The binder, a 64-residue minibinder, covers a broad patch where exposed strands meet the loops beside them. One side of the patch bristles with lysines; the other is greasier, with aromatic and aliphatic side chains at the surface. The target is an EndoU domain-containing protein from Pseudomonas, a relative of enzymes best known for cutting RNA.

Target sequence: MMNKVIAIHAARVALAGLALASGLTFAASGAVCPWGDSATVPVVNQKHVFCGEINKKGKAVGFHSRPGGTLPATVQVTDDTVIAPTTSTGIYEMTKFDILDGNQGPASKTRSTMFPDSCSHDQVLAAIVNAASGSTTDTGKFTGSSGSGCTVGGKAFAIEGWLLDGKVNTAYPSAIKP

Starting binder sequence: NKEEESVRIVDIIDFLEFIYIALRDLLHEVERGGGSRRAYYIIEILLQIVFELIEKYEFKLDRL

This is the structural model for those sequences.
């Protein structure tokens, strides 16, 4: 009898101490993407494209555009990161970079094919919408043209992506070199 | 079931990411050694194929 009452009181004190320590842990980090879903038709997951995400299995996904060459707060380069130099195409590759997603991360992303840095946020969004607009399904892979708003050497380029329930979940240039 | 499918898909992605890194390292060795343009071009095609497979399986995982 007595030992069980003492153990219950000790457990309540220990739980209170853990709650205080946990609160400090939550205050330690946060990388916030400033973009939510687009207002376009189809809707585009702008967080995925412009910030990257950490999915529910803990994997870094996305990040395909950094307009003007500016890294968002959600993306960190490390000593292992390679940013391929832009070629005459303007499309390039980033490898081995970290994504932060709120309190999640860092998580390493193996590779992203990047839209040209010369394409603004709105130009990249319009290019993705143009490429996705020809799709006949609401779920699955699409391919299409970037259109006129985002070009490489004055030419539209191929965009590949994936629709999920009518929303563009991800989109990226389909090849680095023509 | 969905949980078993999810674990299988994660394992596939992990293998594909390993293959991607290995192929990229091979590409860099071909570049450093002055390797043939044909070898370089073939490895680039393989890298693109592996990248597309990773994106496909990431999408399958998100769908679950």
């Amino acid at each position: 009898m007595m030992n069980k009452v003492i153990a219950i009181h000790a457990a309540r004190v220990a739980l209170a101490g853990l709650a205080l320590a946990s609160g400090l842990t939550f205050a330690a980090s946060g990388a916030v993407c400033p973009w939510g879903d687009s207002a376009t038709v189809p809707v585009v997951n702008q967080k995925h494209v412009f910030c990257g995400e950490i999915n529910k299995k803990g994997k870094a996904v996305g990040f395909h555009s950094r307009p003007g060459g500016t890294l968002p707060a959600t993306v960190q380069v490390t000593d292992d990161t390679v940013i391929a130099p832009t070629t005459s195409t303007g499309i390039y590759e980033m490898t081995k970079f970290d994504i932060l997603d709120g309190n999640q991360g860092p998580a390493s992303k193996t590779r992203s094919t990047m839209f040209p840095d010369s394409c603004s946020h709105d130009q990249v969004l319009a290019a993705i919408v143009n490429a996705a607009s020809g799709s006949t399904t609401d779920t699955g892979k699409f391919t299409g043209s970037s259109g006129s708003g985002c070009t490489v050497g004055g030419k539209a380029f191929a965009i590949e992506g994936w629709l999920l329930d009518g929303k563009v979940n991800t989109a990226y240039p389909s090849a680095i070199k023509p | 079931n969905k949980e078993e499918e999810s674990v299988r898909i994660v394992d596939i992605i992990d293998f594909l990411e390993f293959i991607y890194i290995a192929l990229r390292d091979l590409l860099h060795e071909v570049e450093r050694g002055g390797g043939s343009r044909r070898a370089y071009y073939i490895i680039e095609i393989l890298l693109q194929i592996v990248f597309e497979l990773i994106e496909k399986y990431e999408f399958k995982l998100d769908r679950l």

Two binder helices share the work. Helix 1 faces the lysine side: its D14 and E17 both form salt bridges with the target's K59, while I13 packs on the same lysine. Helix 2 covers the greasier side: its F59 packs on the target's G140, W162, L163 and L164, and its F51 on R111, T113 and Y172. The structures and the binding outcomes here all come from a structure prediction model; nothing was measured in a lab.

Can helix 2 take more grease at two polar positions? The first candidate carries the swaps Q48→M and E58→I. In the starting design, Q48 lies loosely near the target's R111, S174, A175 and I176, while E58 packs on V61.

Result: predicted binding is far weaker, and the starting design remains the current lead. The model finds no pose it trusts, so there are no new contacts to read. Losing two polar side chains at once may be the problem, but the pair can't be separated.

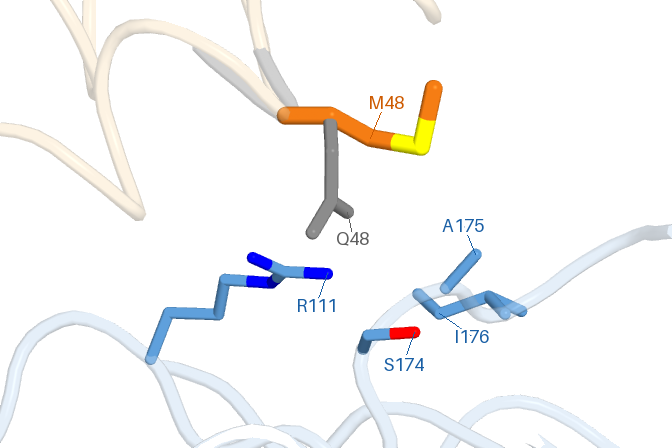
Q48→M laid onto the earlier design's pose, with the old side chain in gray, the new one in orange and the target's R111, S174, A175 and I176 in blue. Here and below, any dashes link polar atoms that lie close in one sampled model; the text goes by what most predictions agree on, which may be fewer bonds.

What happens if the tail of helix 2 keeps its greasy character but changes shape? This candidate pairs L61→M with L64→F. L61 packs on the target's K57; L64, in the loop at the chain's end, only grazes K56.

Result: predicted binding is weaker, so the current lead stays. No reliable pose emerges. All four side chains are hydrophobic, and the contacts don't explain the loss.

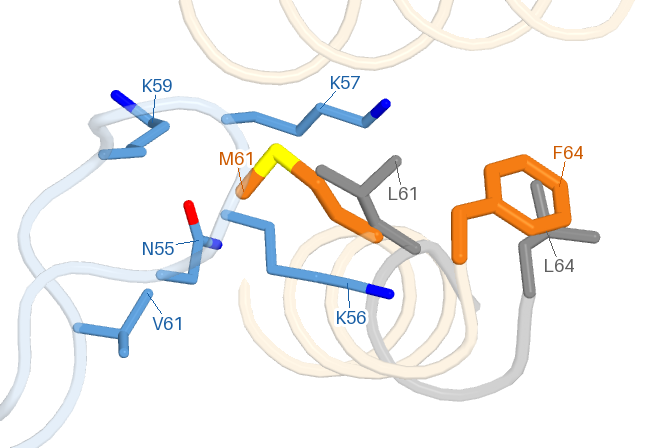
L61→M and L64→F beside the target's N55, K56, K57, K59 and V61.

Could smaller or simpler side chains serve at two established contacts? The swaps are R24→L on helix 1 and F59→V on helix 2. R24 hydrogen-bonds to the target's T95 and packs on it; F59 packs on G140, W162, L163 and L164.

Result: this candidate has weaker predicted binding, and the lead is unchanged. Its pose is too uncertain to interpret. Valine is smaller than phenylalanine and has no ring, so it probably fills less of the space beside W162, though R24→L may share the blame.

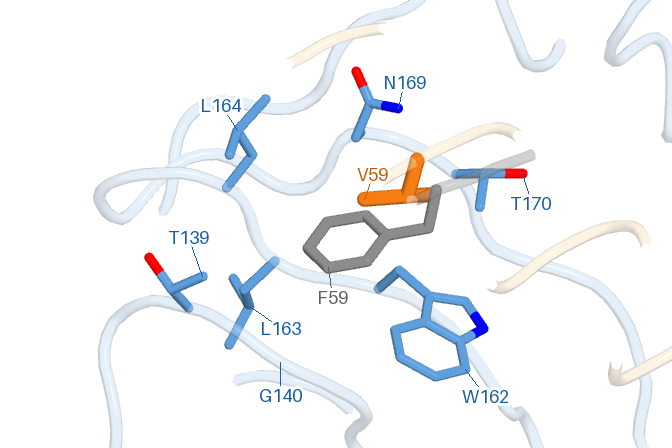
F59→V beside the target's T139, G140, W162, L163, L164, N169 and T170.

Does the middle of helix 1 need a greasy residue among its charges? Here I13→Q is tested alone. I13 packs on the target's K59, the lysine that D14 and E17 also engage.

Result: predicted binding is far weaker, and the current lead holds. The model offers no dependable placement for Q13. A likely reason is that polar glutamine is a poorer packing partner for the carbon chain of K59 than isoleucine.

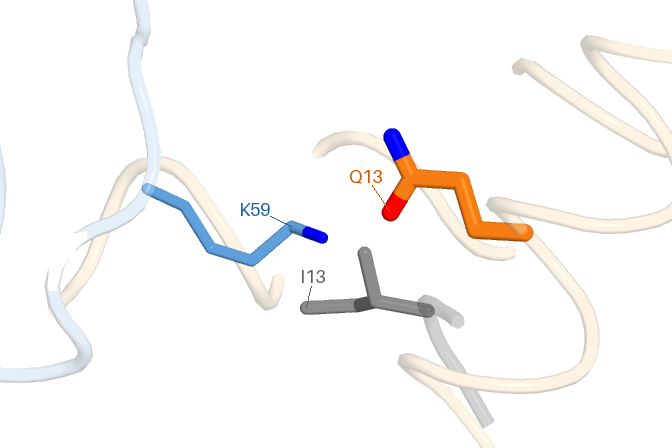
I13→Q beside the target's K59.

Would a ring at position 48 and a compact greasy residue at 58 suit helix 2? The swaps are Q48→H and E58→V. As before, Q48 sits loosely by the target's R111, S174, A175 and I176, and E58 packs on V61.

Result: far weaker predicted binding, with no change of lead. Again the interface can't be read with confidence. The loss of E58's charge may contribute, but the two swaps came together and neither can be singled out.

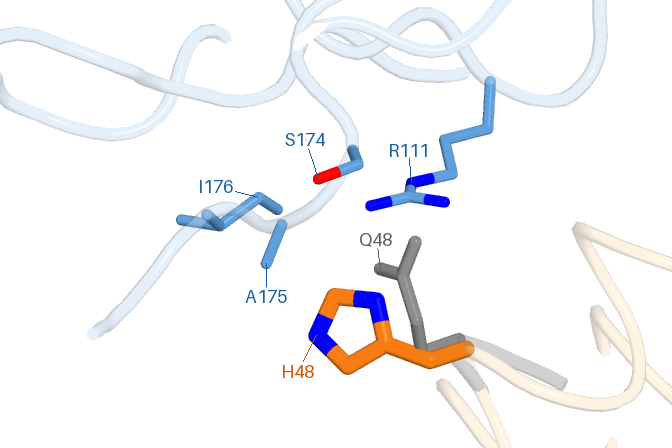
Q48→H laid onto the earlier design's pose, near the target's R111, S174, A175 and I176.

Can leucine replace two charged residues near the end of helix 2? This candidate combines E58→L and R63→L. E58 packs on the target's V61, and R63 makes only slight contact with T139 and L164.

Result: predicted binding drops far below that of the current lead, which stays. There is no trustworthy pose to compare. Trading two charges for greasy side chains is a plausible cause, without showing which swap matters more.

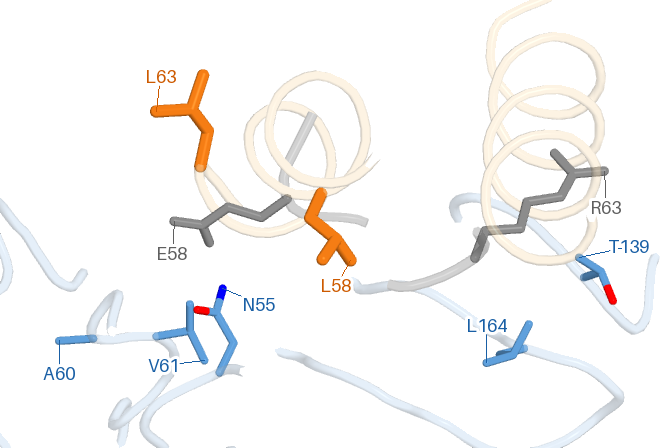
E58→L and R63→L near the target's N55, A60, V61, T139 and L164.

How much does a small polar adjustment on helix 2 matter? The swaps are Q48→N and F51→Y. Q48 rests lightly near the target's R111, S174, A175 and I176; F51 packs on R111, T113 and Y172.

Result: predicted binding is about the same, so the current lead is kept. N48 hydrogen-bonds to the backbone of A175, and the binder's E52 gains a salt bridge with K141. Y51 still packs on R111 and Y172 but not T113. Keeping the aromatic ring probably preserves most of that contact.

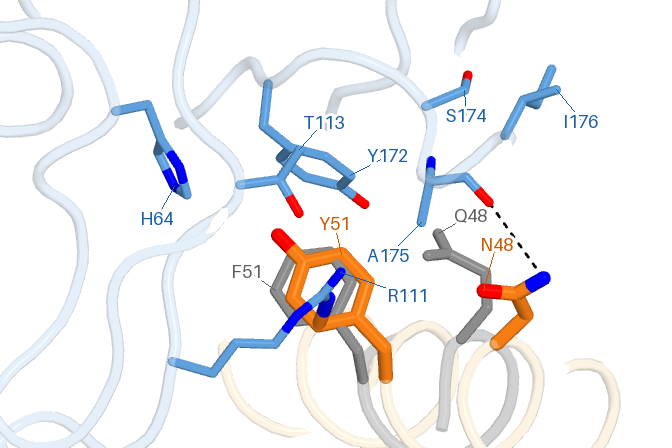
Q48→N and F51→Y near the target's H64, R111, T113, Y172, S174, A175 and I176.

Is there room for a long, positive side chain near the start of helix 1? The swap is S6→R. S6 hydrogen-bonds to the target's K57.

Result: predicted binding is weaker, and the current lead stays. The new arginine has no confidently modelled position. Repulsion is a reasonable suspect, since it brings positive charge towards K56 and K57.

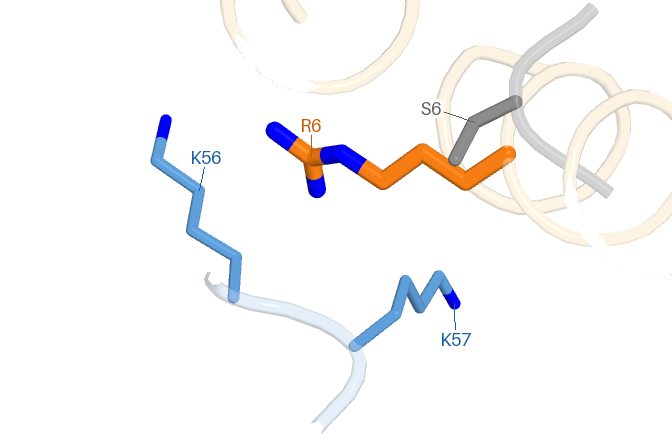
S6→R near the target's K56 and K57.

What if the charge at position 52 is reversed? The swap is E52→R, on helix 2. E52 lies close to the target's E160, which has the same negative charge.

Result: predicted binding is stronger, and this candidate becomes the current lead. R52 forms a salt bridge with E160 and hydrogen-bonds to the backbone of S174, although it also sits near the positive K141. Replacing a like-charge encounter with an attractive one may help.

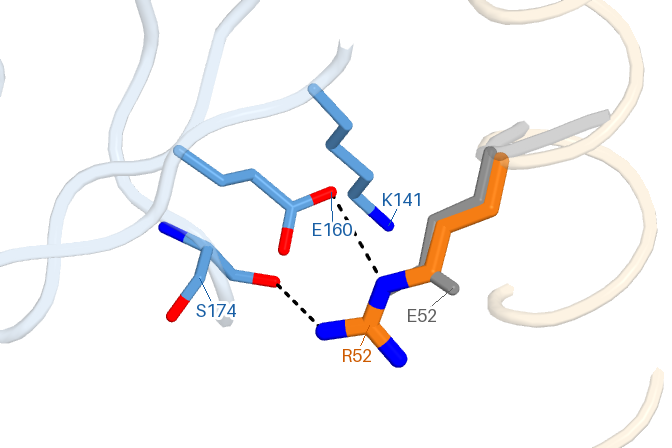
E52→R near the target's K141, E160 and S174.

Could an aromatic residue do better at that same position? This candidate takes the new lead and makes the swap R52→Y. R52 has its salt bridge with the target's E160 and its hydrogen bond to the backbone of S174, with K141 nearby.

Result: predicted binding is far weaker, so R52 stays in the lead. Y52 packs on K141 and W162, and the binder's F59 gains contact with T139. Those contacts look favorable and don't explain so large a loss.

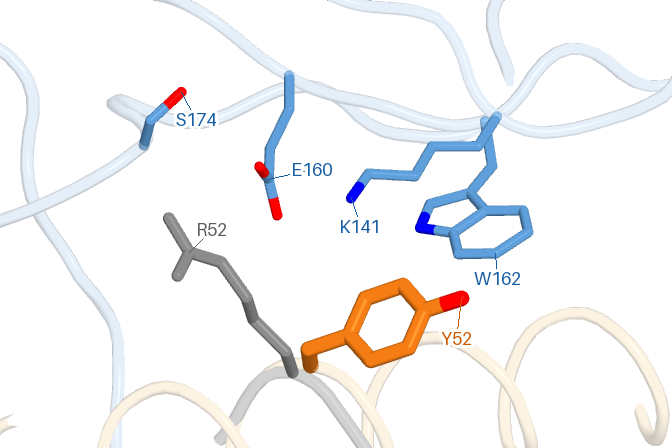
R52→Y near the target's K141, E160, W162 and S174.

Can two glutamates on helix 2 give way to greasy residues? The swaps are E55→L and E58→I. E55 packs on the target's Y172, and E58 on V61.

Result: the candidate's predicted binding is far weaker, and the current lead survives. No pose is secure enough to describe. Removing two negative charges and exposing more grease may be costly, but the effects remain entangled.

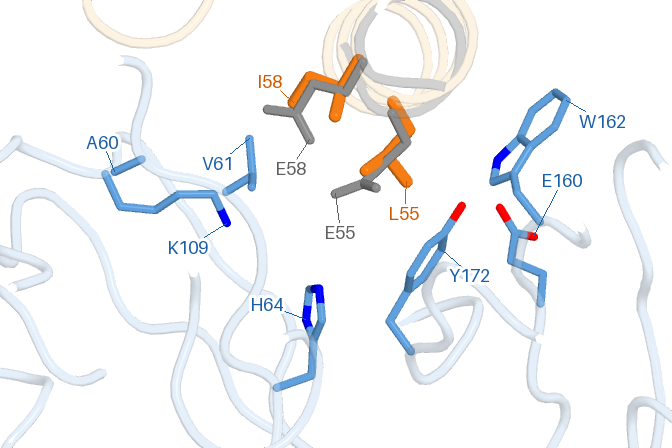
E55→L and E58→I laid onto the earlier design's pose, near the target's A60, V61, H64, K109, E160, W162 and Y172.

Can an idle position on helix 1 be put to work? The swap is V7→D. V7 has no steady contact with the target, though the lysine side of the patch is close by.

Result: predicted binding is stronger, and D7 joins the current lead. It forms a salt bridge with the target's K57, while the binder's E44 gains one with K177. Negative charge facing lysine is the likely benefit.

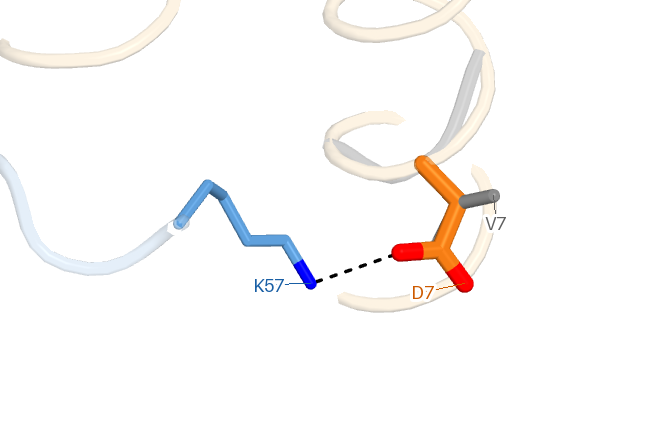
V7→D beside the target's K57.

Is a charged residue or an aromatic one better at position 24? This candidate makes the swap R24→F on helix 1. In the current lead, R24 only brushes the target's E93 and T95.

Result: predicted binding is stronger, and F24 is carried forward. It packs on V82 and T95. Elsewhere, Y20 gains packing on T110 but loses its hydrogen bond to E93; Q48 gains a hydrogen bond to R111, and R52 loses the one to the backbone of S174. A hydrophobic ring probably suits V82 better than a charged side chain does.

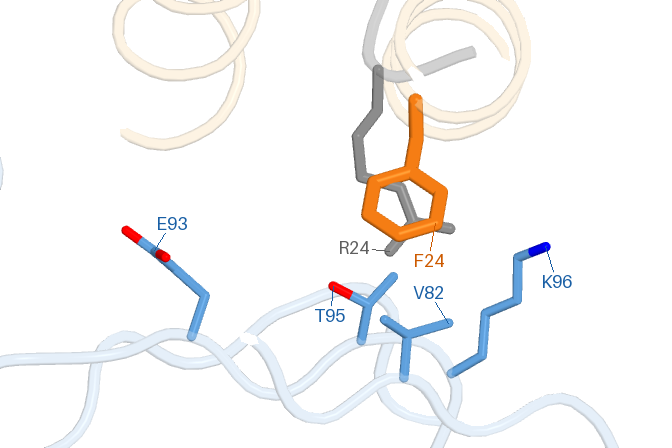
R24→F near the target's V82, E93, T95 and K96.

Can position 6 accept lysine? The swap is S6→K. S6 hydrogen-bonds to the target's K57 at the start of helix 1.

Result: predicted binding is about the same, so the lead keeps S6. K6 packs on K57 but sits near the like-charged K56, and Q48 loses its packing on A175. The added packing may be offset by repulsion between positive charges.

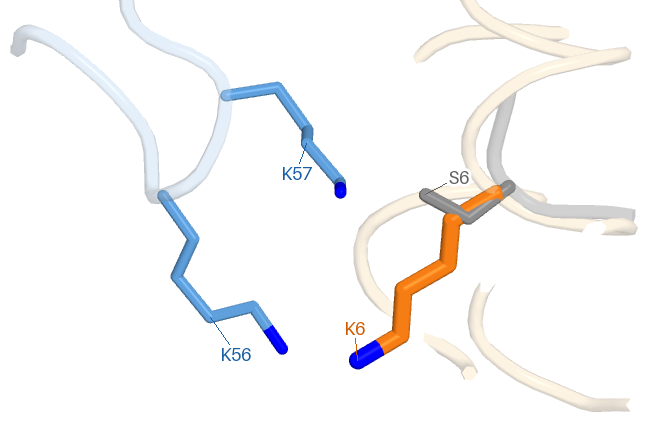
S6→K near the target's K56 and K57.

What if position 52 turns negative again while a nearby acid disappears? The swaps are R52→D and D62→A. R52 forms a salt bridge with the target's E160, packs on E160 and I176, and hydrogen-bonds to S174, with K141 nearby. D62 hydrogen-bonds to N169.

Result: predicted binding is stronger, and both swaps enter the current lead. D52 now lies near the like-charged E160, and A62 barely meets L164 and N169. R63 gains packing on T139, but on balance the contacts don't explain the improvement, nor do they show which swap drives it.

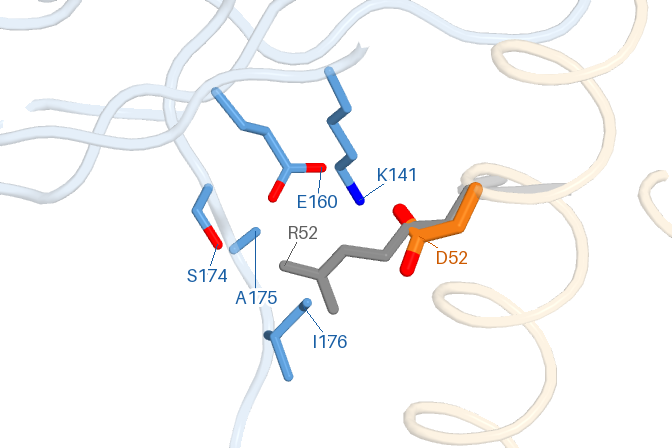
R52→D near the target's K141, E160, S174, A175 and I176.

Does position 51 need its aromatic ring? The swap is F51→E, on helix 2. F51 packs on the target's R111 and Y172.

Result: predicted binding is far weaker, and the current lead keeps F51. E51 still packs on R111 but loses Y172, and E17 on helix 1 loses both its packing and its hydrogen bond with T110. An acidic side chain is probably a poor replacement for a ring against Y172.

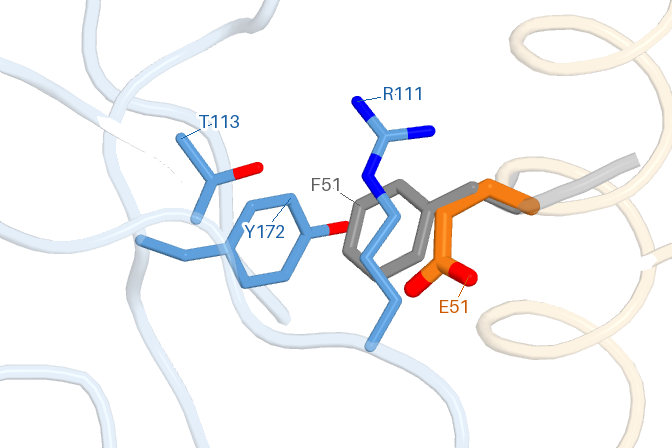
F51→E near the target's R111, T113 and Y172.

The overall best is therefore the design carrying V7→D, R24→F, E52→D and D62→A relative to the start. Its predicted binding is far stronger than the starting design's, and its interface is modelled with confidence.

Final binder sequence: NKEEESDRIVDIIDFLEFIYIALFDLLHEVERGGGSRRAYYIIEILLQIVFDLIEKYEFKLARL

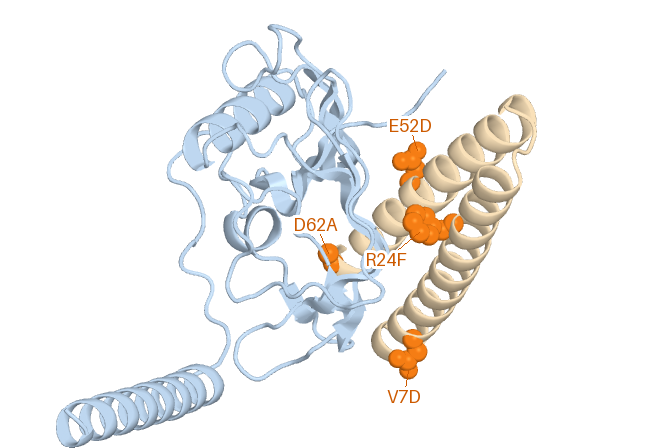
The whole final complex, with the target in pale blue, the binder in pale orange and the side chains that differ from the start as orange spheres.

What does this target want from a binder? On the lysine side, the predictions favor acids on helix 1. In the final model, E3 and D7 pair with the target's K57, D14 and E17 with K59, and D25 with K96. I13 adds a greasy contact to K59, and replacing it with glutamine is predicted to be costly. Position 6 is better left small and polar: arginine is predicted to weaken binding, and lysine brings no gain.

Further along helix 1, an aromatic residue at 24 suits V82 and T95. On helix 2, F51 and F59 carry much of the greasy contact. Position 51 appears to tolerate tyrosine but not glutamate; the case for keeping F59 is less certain, because its only replacement was tested alongside another swap.

The predictions also advise against adding grease wherever a polar residue touches the target. Every candidate replacing E58 with a greasy residue fares far worse, though always with a second swap. Position 52 resists a simple charge rule: arginine improves on glutamate, aspartate then does well alongside D62→A, and tyrosine does badly. The safest reading is to match acids to the lysines, keep rings against the greasy side, and treat position 52 as unresolved.